User: The target is a phosphohydrolase from Cytophagales, and the binder is a 66-residue minibinder.
Target sequence: MCVFQGYEILHILPVQTATNVKLITQILHKFKDNLGPDYESYHNHAQRVYHFATTLLLMRESKKVAISAAFHDLDIWVNDNMDYLNGSENLARQYLLHTDYGLLPDEIAFIINQHHKLTKIKGNIEAEAFRKADLMDLTAGKIRFNLPLSLIRDLENQYPRKGFTKMIFGKTFRHAVSHPLNPFPMIKW
Starting binder sequence, the first baseline: RDDDDEELRRVIFFIFREFLDFIFDFERRRRRRKDGDDDDDRRIVRIALRSLLRFAAQFARHLRRR

Predicted complex (target, then binder):
């Protein structure tokens, strides 16, 4: 059913959806059983991080950033592990072995490995942009690196948070109680 | 330099705030579930607070090294 000319114009605008948004969804759908009830929350987080990172890099599209976004926290669910940086980069490496995108696995692994660094990453523009993007999303725009709050809110409307930040801190709380000598293993200085 | 330090302080404050809020939410939910494991609940809270103090000590050491 086509109602009117105005409706067709609006449909043309959504048809320009980025291919890498679909790639993130395709990757994460393979892990839907692992993600379980957290699937929408993590998927939407990955999508928002992808858009923040490409905005910071002044890029329209980046397959490298999209794959990094899909995998960066994924080992939390695949191995039930809050020490998830190494596992997440290994998942990305295994994925890349079965693709021919012409991407360098070490570059994606570095982005994933360093994305929880609390201080600035020097000498790698992409890893720093990704670190900032993840922090922007984790804080729901309380830290937003001079990007407008309207961007944060627009992406939250398109990709609802579904309680992402509280879910992550809940997992962190349970880990910290169980591992008091190494409560925050994902954090780097 | 001073901007990098301010960013770090804002991140640390956010982490502390969120983790503390979760501890308070834990205590509130446990009180509603009836008294079954009050000693364990107190131990969990103590461990979680010690984790924050350990993190604060790491932050203080980082600032001294700069």
């Amino acid at each position: 059913m086509c109602v009117f000319q105005g409706y067709e114009i609006l449909h043309i605008l959504p048809v320009q959806t980025a291919t890498n948004v679909k790639l993130i969804t395709q990757i994460l759908h393979k892990f839907k059983d692992n993600l379980g009830p957290d699937y929408e929350s993590y998927h939407n987080h990955a999508q928002r991080v992808y858009h923040f990172a490409t905005t910071l890099l002044l890029m329209r599209e980046s397959k490298k950033v999209a794959i990094s976004a899909a995998f960066h926290d994924l080992d939390i669910w695949v191995n039930d592990n809050m020490d998830y940086l190494n596992g997440s980069e290994n998942l990305a490496r295994q994925y890349l072995l079965h693709t021919d995108y012409g991407l360098l696995p070490d570059e994606i692994a570095f982005i994933i490995n360093q994305h929880h660094k609390l201080t600035k990453i020097k000498g790698n523009i992409e890893a720093e942009a990704f670190r900032k993007a993840d922090l922007m999303d984790l804080t729901a725009g309380k830290i937003r690196f001079n990007l407008p709050l309207s961007l944060i809110r627009d992406l939250e409307n398109q990709y609802p948070r579904k309680g992402f930040t509280k879910m992550i801190f809940g997992k962190t709380f349970r880990h910290a109680v169980s591992h008091p000598l190494n409560p925050f293993p994902m954090i780097k200085w | 330099r001073d901007d990098d330090d301010e960013e770090l302080r804002r991140v640390i404050f956010f982490i502390f705030r969120e983790f503390l809020d979760f501890i308070f939410d834990f205590e509130r939910r446990r009180r509603r579930r009836k008294d079954g494991d009050d000693d364990d609940d107190r131990r969990i809270v103590r461990i979680a607070l010690r984790s924050l103090l350990r993190f604060a000590a790491q932050f203080a050491r980082h600032l001294r090294r700069r």
Every structure and every outcome discussed here is a computer prediction, not a laboratory measurement. Take the mutant L8S/R54K first. L8 is on the binder's helix 1 and R54 on its helix 2. How does it compare with the baseline?

Reply: It is computed to be unfavorable, so the baseline stays. In the baseline, binder L8 packs against target L118 and T119; S8 instead hydrogen-bonds to the backbone of L118. K54 still makes a backbone hydrogen bond, but to target L181 rather than P180. A likely reason is that small, polar serine gives up greasy contact that leucine supplied, though the two substitutions aren't separated.

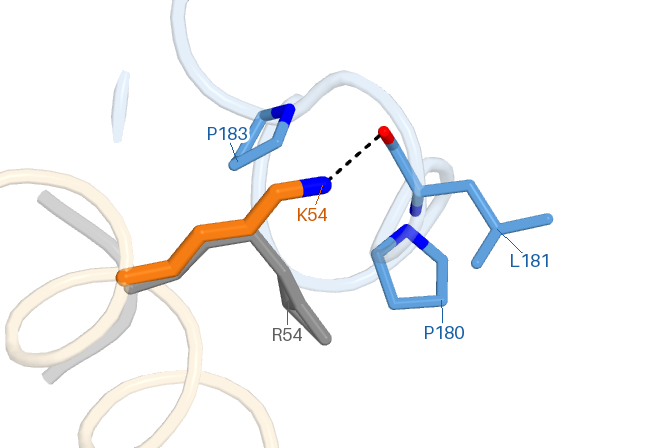
R54K on the binder, with the old side chain in gray, the new one in orange, and target residues P180, L181 and P183 in blue. Throughout, dashed lines are the polar contacts of just the one model drawn; the description keeps to bonds found in a majority of the models.

User: What if the same region gets more aromatic, with L8F/V11W/F26W/R54F?

Reply: This mutant is computed to be strongly unfavorable, and the baseline is kept. Before the change, V11 packs on target L135, F26 on target F173, L8 on L118 and T119, and R54 hydrogen-bonds to the backbone of P180. Afterwards the model can't place the binder reliably, so there are no new contacts to interpret. Bulk may be the trouble, since three of the four substitutions enlarge a side chain already in contact, but no single one can be blamed.

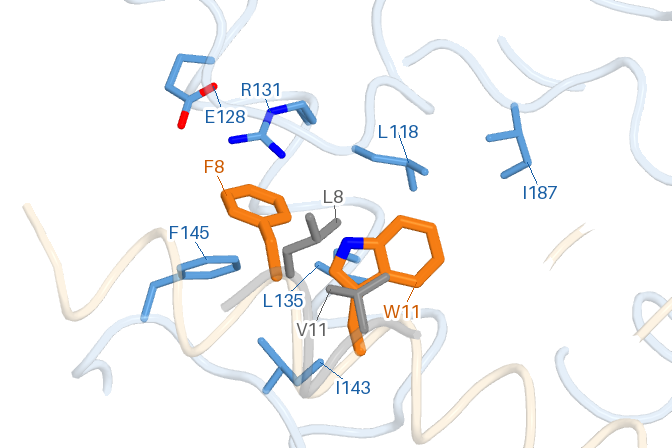
V11W and L8F on the binder, near target residues L118, E128, R131, L135, I143, F145 and I187.

User: Now the reverse, trimming or replacing phenylalanines: F14L/F22M/F26E on helix 1 and F59H on helix 2.

Reply: Strongly unfavorable, by computation; nothing is carried forward. The four phenylalanines cover a lot of the target: F14 touches L138, T139, K142 and F169; F22 touches K166, F169, G170 and F173; F26 meets F173; and F59 meets W189. The mutant has no dependable predicted placement. Losing so much aromatic surface at once is a plausible cause, but the contacts can't say which loss matters most.

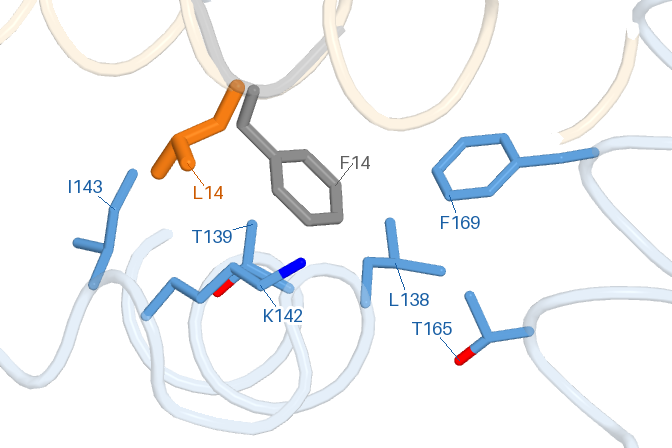
F14L on the binder, near target residues L138, T139, K142, I143, T165 and F169.

User: Next is F19T/D25E/A48M/R54Y. F19 and D25 are on helix 1, A48 and R54 on helix 2.

Reply: That mutant is computed to be strongly unfavorable against the unchanged baseline. F19 normally packs on target T172, F173, A176 and F184, while T19 keeps only F173. M48 adds V177 to the F173 contact A48 already had, and Y54 loses the backbone hydrogen bond to P180, leaving a faint touch on F184. Position 25 has no steady contact either way. Nearby, binder I23 and F26 both lose F173. The small, polar threonine probably leaves a hydrophobic patch poorly filled, although R54Y may contribute.

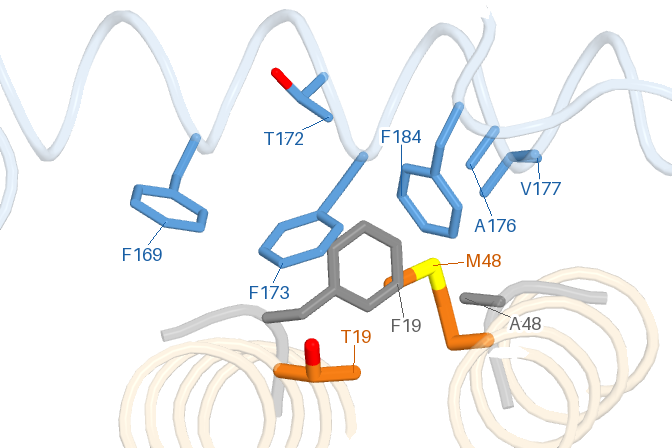
F19T and A48M on the binder, near target residues F169, T172, F173, A176, V177 and F184.

User: Would a greasier residue at 19 do better? The mutant is D4L/L8F/E18D/F19L, all on helix 1.

Reply: It, too, is computed to be strongly unfavorable, and the baseline stands. D4 only grazes target K120 beforehand, whereas E18 packs on F169 and F19 fills the patch around T172, F173, A176 and F184. No trustworthy pose comes out for the mutant, so the cause can't be read from contacts. Leucine is hydrophobic but smaller than phenylalanine and not aromatic, which may matter at 19; L8F is also present.

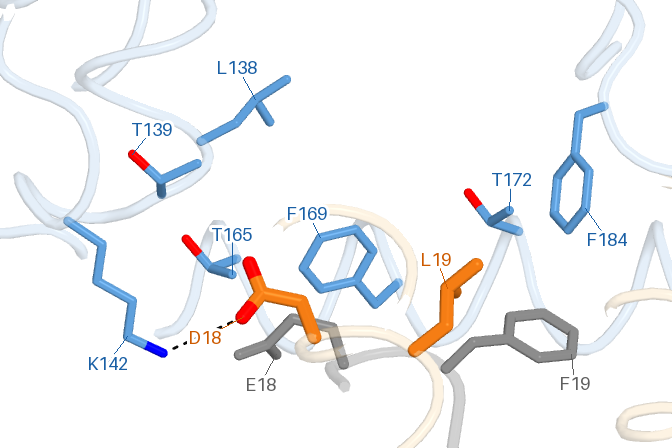
F19L and E18D on the binder, near target residues L138, T139, K142, T165, F169, T172 and F184.

User: A smaller mutant, then: E18D on helix 1 with F55L on helix 2.

Reply: The pair is computed to be unfavorable, so neither substitution is adopted. D18 still packs on target F169. F55 reaches L118, F184, I187 and W189, but L55 retains only F184, and binder F14 loses its contact with K142. The smaller leucine covers less of the target, which could explain the result, but E18D can't be excluded as the cause.

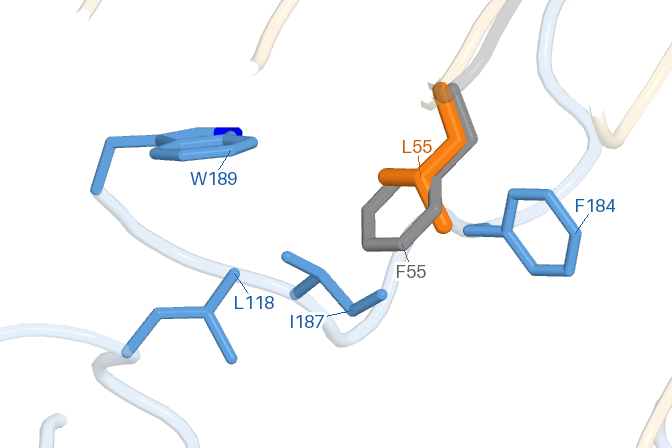
F55L on the binder, near target residues L118, F184, I187 and W189.

User: Keep F55L but pair it with F22E instead, which puts an acid on helix 1 where a phenylalanine was.

Reply: F22E/F55L is computed to be favorable and becomes the new baseline, with E22 and L55 carried forward. E22 still touches target K166, F169, G170 and F173, and now forms a salt bridge with K166. L55 again keeps only F184, while R54 gains contact with P183. The likely benefit is the negative charge meeting the lysine. F55L came along, so its own effect is unknown, but it is at least tolerated here.

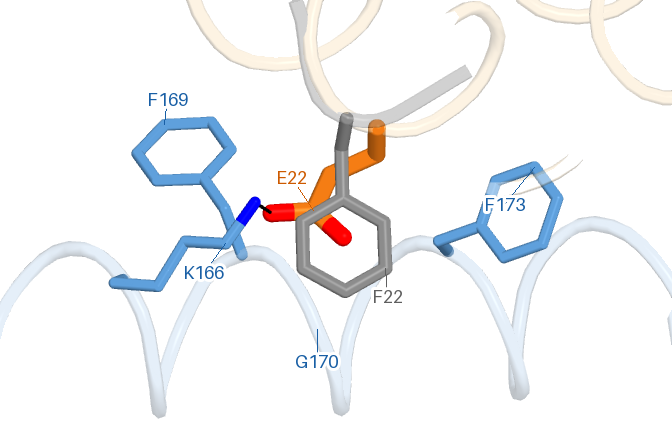
F22E on the binder, near target residues K166, F169, G170 and F173.

User: On that new baseline, try R10N/I15F/E18A/F26V, all on helix 1.

Reply: Computed to be unfavorable; the baseline keeps its own residues. N10 still packs on target I143 but loses R10's hydrogen bond to the backbone of K142. F15 gains firmer contact with F169, F184 and I187, where I15 had only brushed the target. A18 stays on F169 and V26 on F173. Valine offers F173 a smaller, non-aromatic surface, a possible weakness, but the contacts don't single out a culprit.

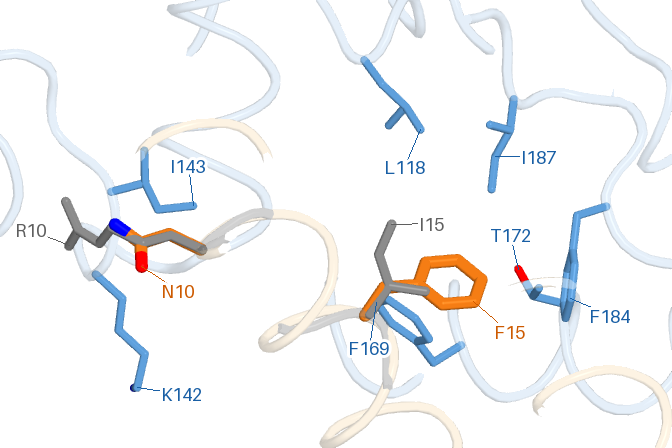
I15F and R10N on the binder, near target residues L118, K142, I143, F169, T172, F184 and I187.

User: Another at position 10: E6R/R10A on helix 1, with D40R/H62L on helix 2.

Reply: This one is computed to be favorable, and all four substitutions join the baseline. L62 packs on target L118, T119 and W189, whereas H62 reached only T119 and W189. Binder L55 gains W189 and F59 gains L118. A10 keeps I143 without R10's backbone hydrogen bond to K142, and positions 6 and 40 have no steady contact before or after. Hydrophobic leucine beside W189 is the most visible gain, though the credit can't be assigned to it alone.

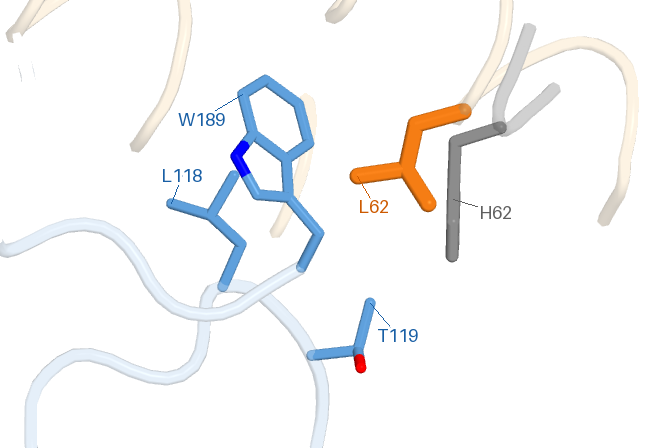
H62L on the binder, near target residues L118, T119 and W189.

User: With R6, A10, R40 and L62 in place, how does F26L/R66Q fare? F26 is on helix 1, R66 in the terminal loop.

Reply: Unfavorable, according to the computation, so F26 and R66 stay. L26 still packs on target F173, and Q66 grazes T119 just as R66 did. Elsewhere, binder F19 loses T172 and E22 loses its packing on K166. Leucine probably covers F173 less well than an aromatic ring does, but R66Q is not tested separately.

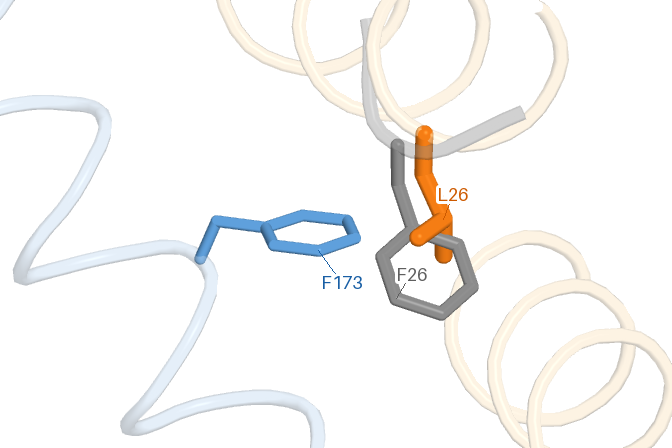
F26L on the binder, near target residue F173.

User: Then L8E/F14L on helix 1 and F59P/L62I on helix 2?

Reply: The mutant is computed to be strongly unfavorable, and the baseline is unchanged. At stake are L8 on target L118 and T119, F14 on L138, T139 and F169, F59 on L118 and W189, and L62 on L118, T119 and W189. None of these can be followed, because the predicted placement is unreliable. Proline commonly disrupts a helix, so F59P is a reasonable suspect, alongside the charge introduced by L8E.

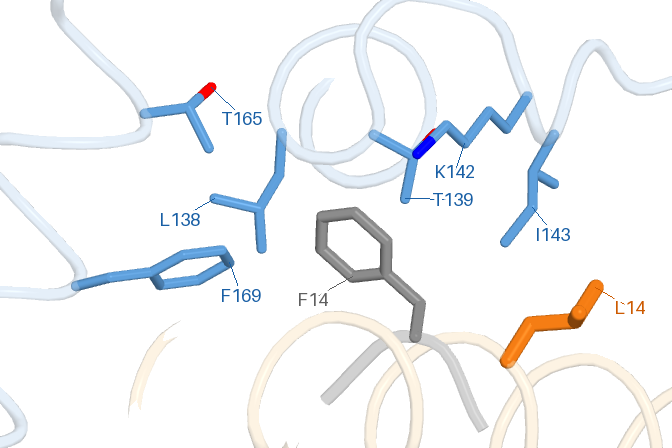
F14L on the binder, near target residues L138, T139, K142, I143, T165 and F169.

User: What about an acid at 14? The mutant is D4P/F14D/R17K/E22V, all on helix 1.

Reply: It is computed to be strongly unfavorable; the baseline holds. D14 gains a salt bridge with target K142 but keeps only T139 of F14's packing contacts, losing L138 and F169. V22 still packs on F169 and F173 but gives up the K166 salt bridge. P4 loses a faint touch on K120, and K17 no longer sits near K142, where R17 was a like charge. Binder E18 gains a salt bridge with K142 and packing on T165. The new charge pairs evidently don't make up for what is lost, perhaps mainly hydrophobic cover.

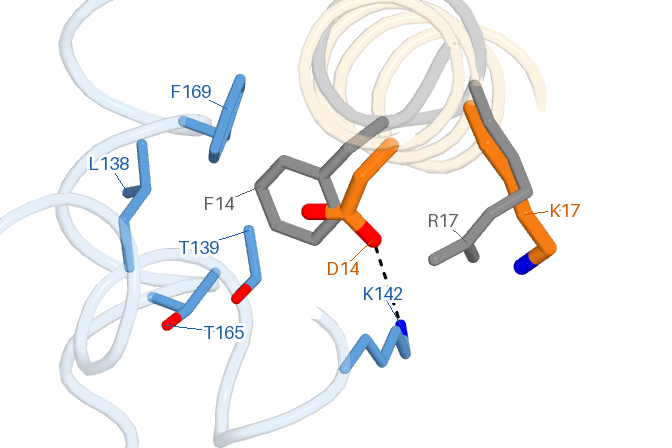
F14D and R17K on the binder, near target residues L138, T139, K142, T165 and F169.

User: And reversing the charge at 22, in E7Q/V11D/E22R/R66H?

Reply: Strongly unfavorable again by computation, with nothing adopted. In the baseline, E22 bridges to target K166, V11 packs on L135 and I143, and E7 packs on F145. The mutant's placement is too uncertain to give contacts. R22 would bring a positive charge to a site beside K166, a likely problem, and V11D puts a charge where the target is greasy; the two can't be told apart.

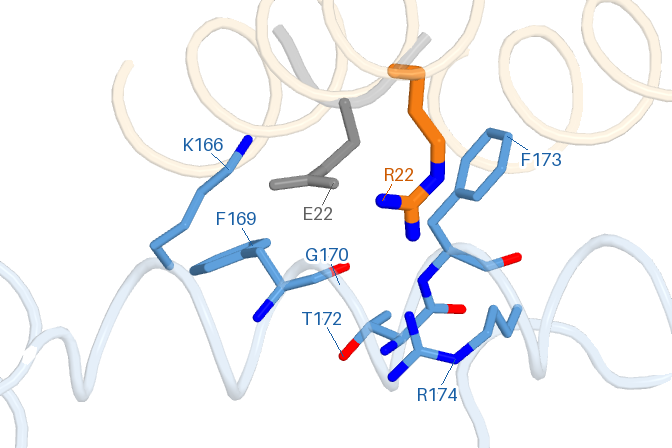
E22R on the binder, laid onto the earlier design's pose, near target residues K166, F169, G170, T172, F173 and R174.

User: Turn to helix 2: D41T/S51A/Q58G/R64A.

Reply: This mutant is computed to be neutral, about level with the baseline, which is retained. A51 packs on target P183 and F184 just as S51 does. G58 only skims W189, where Q58 packed, and binder I44 loses F173. Positions 41 and 64 lack steady contacts throughout. Serine's hydroxyl seems dispensable at 51, though offsetting effects among the four could hide a cost.

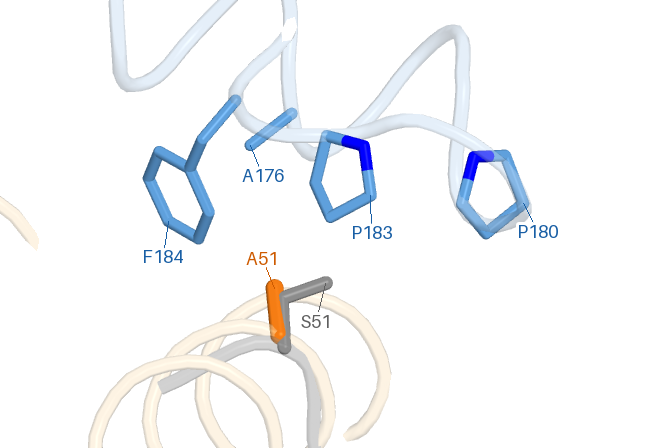
S51A on the binder, near target residues A176, P180, P183 and F184.

User: Next, F19I on helix 1 with I47L/Q58W/L62F on helix 2.

Reply: The result is computed to be strongly unfavorable, so the baseline remains. I19 touches target F169 and F184 but loses T172, F173 and A176. L47 adds P180 to V177, and W58 adds I187 to W189, yet F62 loses L118, and binder L55 loses W189. The narrower, non-aromatic isoleucine may underfill the patch F19 occupies, and the extra contacts elsewhere don't rescue the mutant.

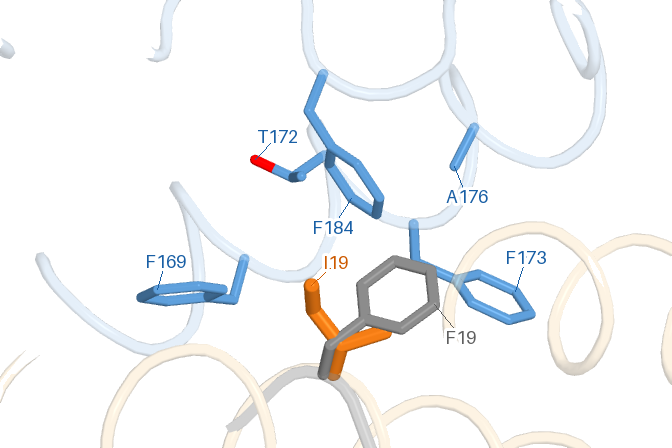
F19I on the binder, near target residues F169, T172, F173, A176 and F184.

User: Does restoring the phenylalanine at 55 help, in A10I/R54Q/L55F/Q58Y?

Reply: That combination is computed to be unfavorable, and L55 stays in the baseline. F55 regains target I187 while keeping F184 and W189. But Q54 loses R54's hydrogen bond to the backbone of P180, I10 barely meets I143, and L62 lets go of L118. Y58 still packs on W189. The lost hydrogen bond is one plausible cost; the larger side chain at 55 isn't judged on its own.

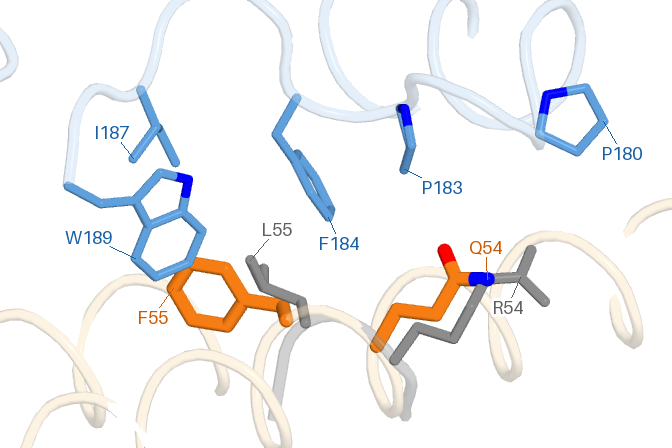
L55F and R54Q on the binder, near target residues P180, P183, F184, I187 and W189.

User: One more mutant: L8I/I23R on helix 1 and I47W/S51I on helix 2.

Reply: It is computed to be strongly unfavorable, leaving the baseline as it was. I8 only skims target L118 and T119, and W47 loses V177 altogether. R23 still packs on F173, while I51 adds A176 to P183 and F184. Tryptophan is probably too large for the place I47 fills, though I23R also sets a charge against an aromatic residue.

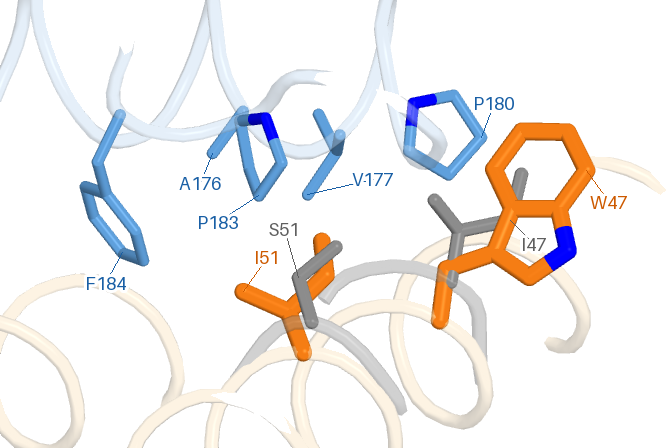
S51I and I47W on the binder, near target residues A176, V177, P180, P183 and F184.

User: Which design is the overall best, then?

Reply: It is the baseline set by E6R/R10A/D40R/H62L, which also carries F22E/F55L. Against the starting design it is computed to be strongly favorable.
Final binder sequence: RDDDDRELRAVIFFIFREFLDEIFDFERRRRRRKDGDDDRDRRIVRIALRSLLRLAAQFARLLRRR

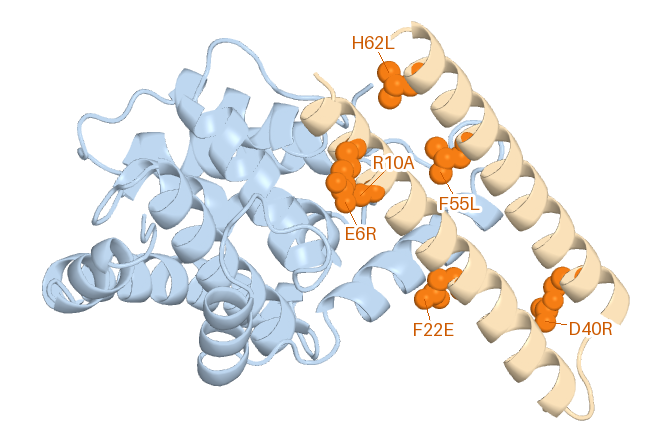
The whole final complex, with the target in pale blue, the binder in pale orange, and side chains that differ from the start as orange spheres.

User: So what does this target want from a binder?

Reply: The predictions favor a largely hydrophobic face with a few well-placed polar contacts. On helix 1, they favor phenylalanine at 19, against target T172, F173, A176 and F184: threonine, leucine and isoleucine all appear in strongly unfavorable mutants. Phenylalanine also looks best at 14, against L138, T139 and F169, and at 26, against F173. Leucine at 8 suits L118 and T119; every mutant that replaces it does worse. Each of these lessons comes from combined substitutions, so the individual costs remain uncertain.

Position 22 favors glutamate, which can pair with target K166; valine and arginine there both accompany strongly unfavorable results. On helix 2, leucine at 62 suits the surface around L118 and W189, and leucine at 55 is accepted beside F184 and W189. Arginine at 54 is worth keeping for its hydrogen bond to the backbone of P180, since no mutant that changes it improves. Position 51 tolerates serine or alanine.

What to avoid, on these predictions, is a positive charge facing K166, an acid replacing F14 even though K142 is near, proline within helix 2, and bulky tryptophan at 47. The last two rest on one combined mutant each, so they are cautions, not rules.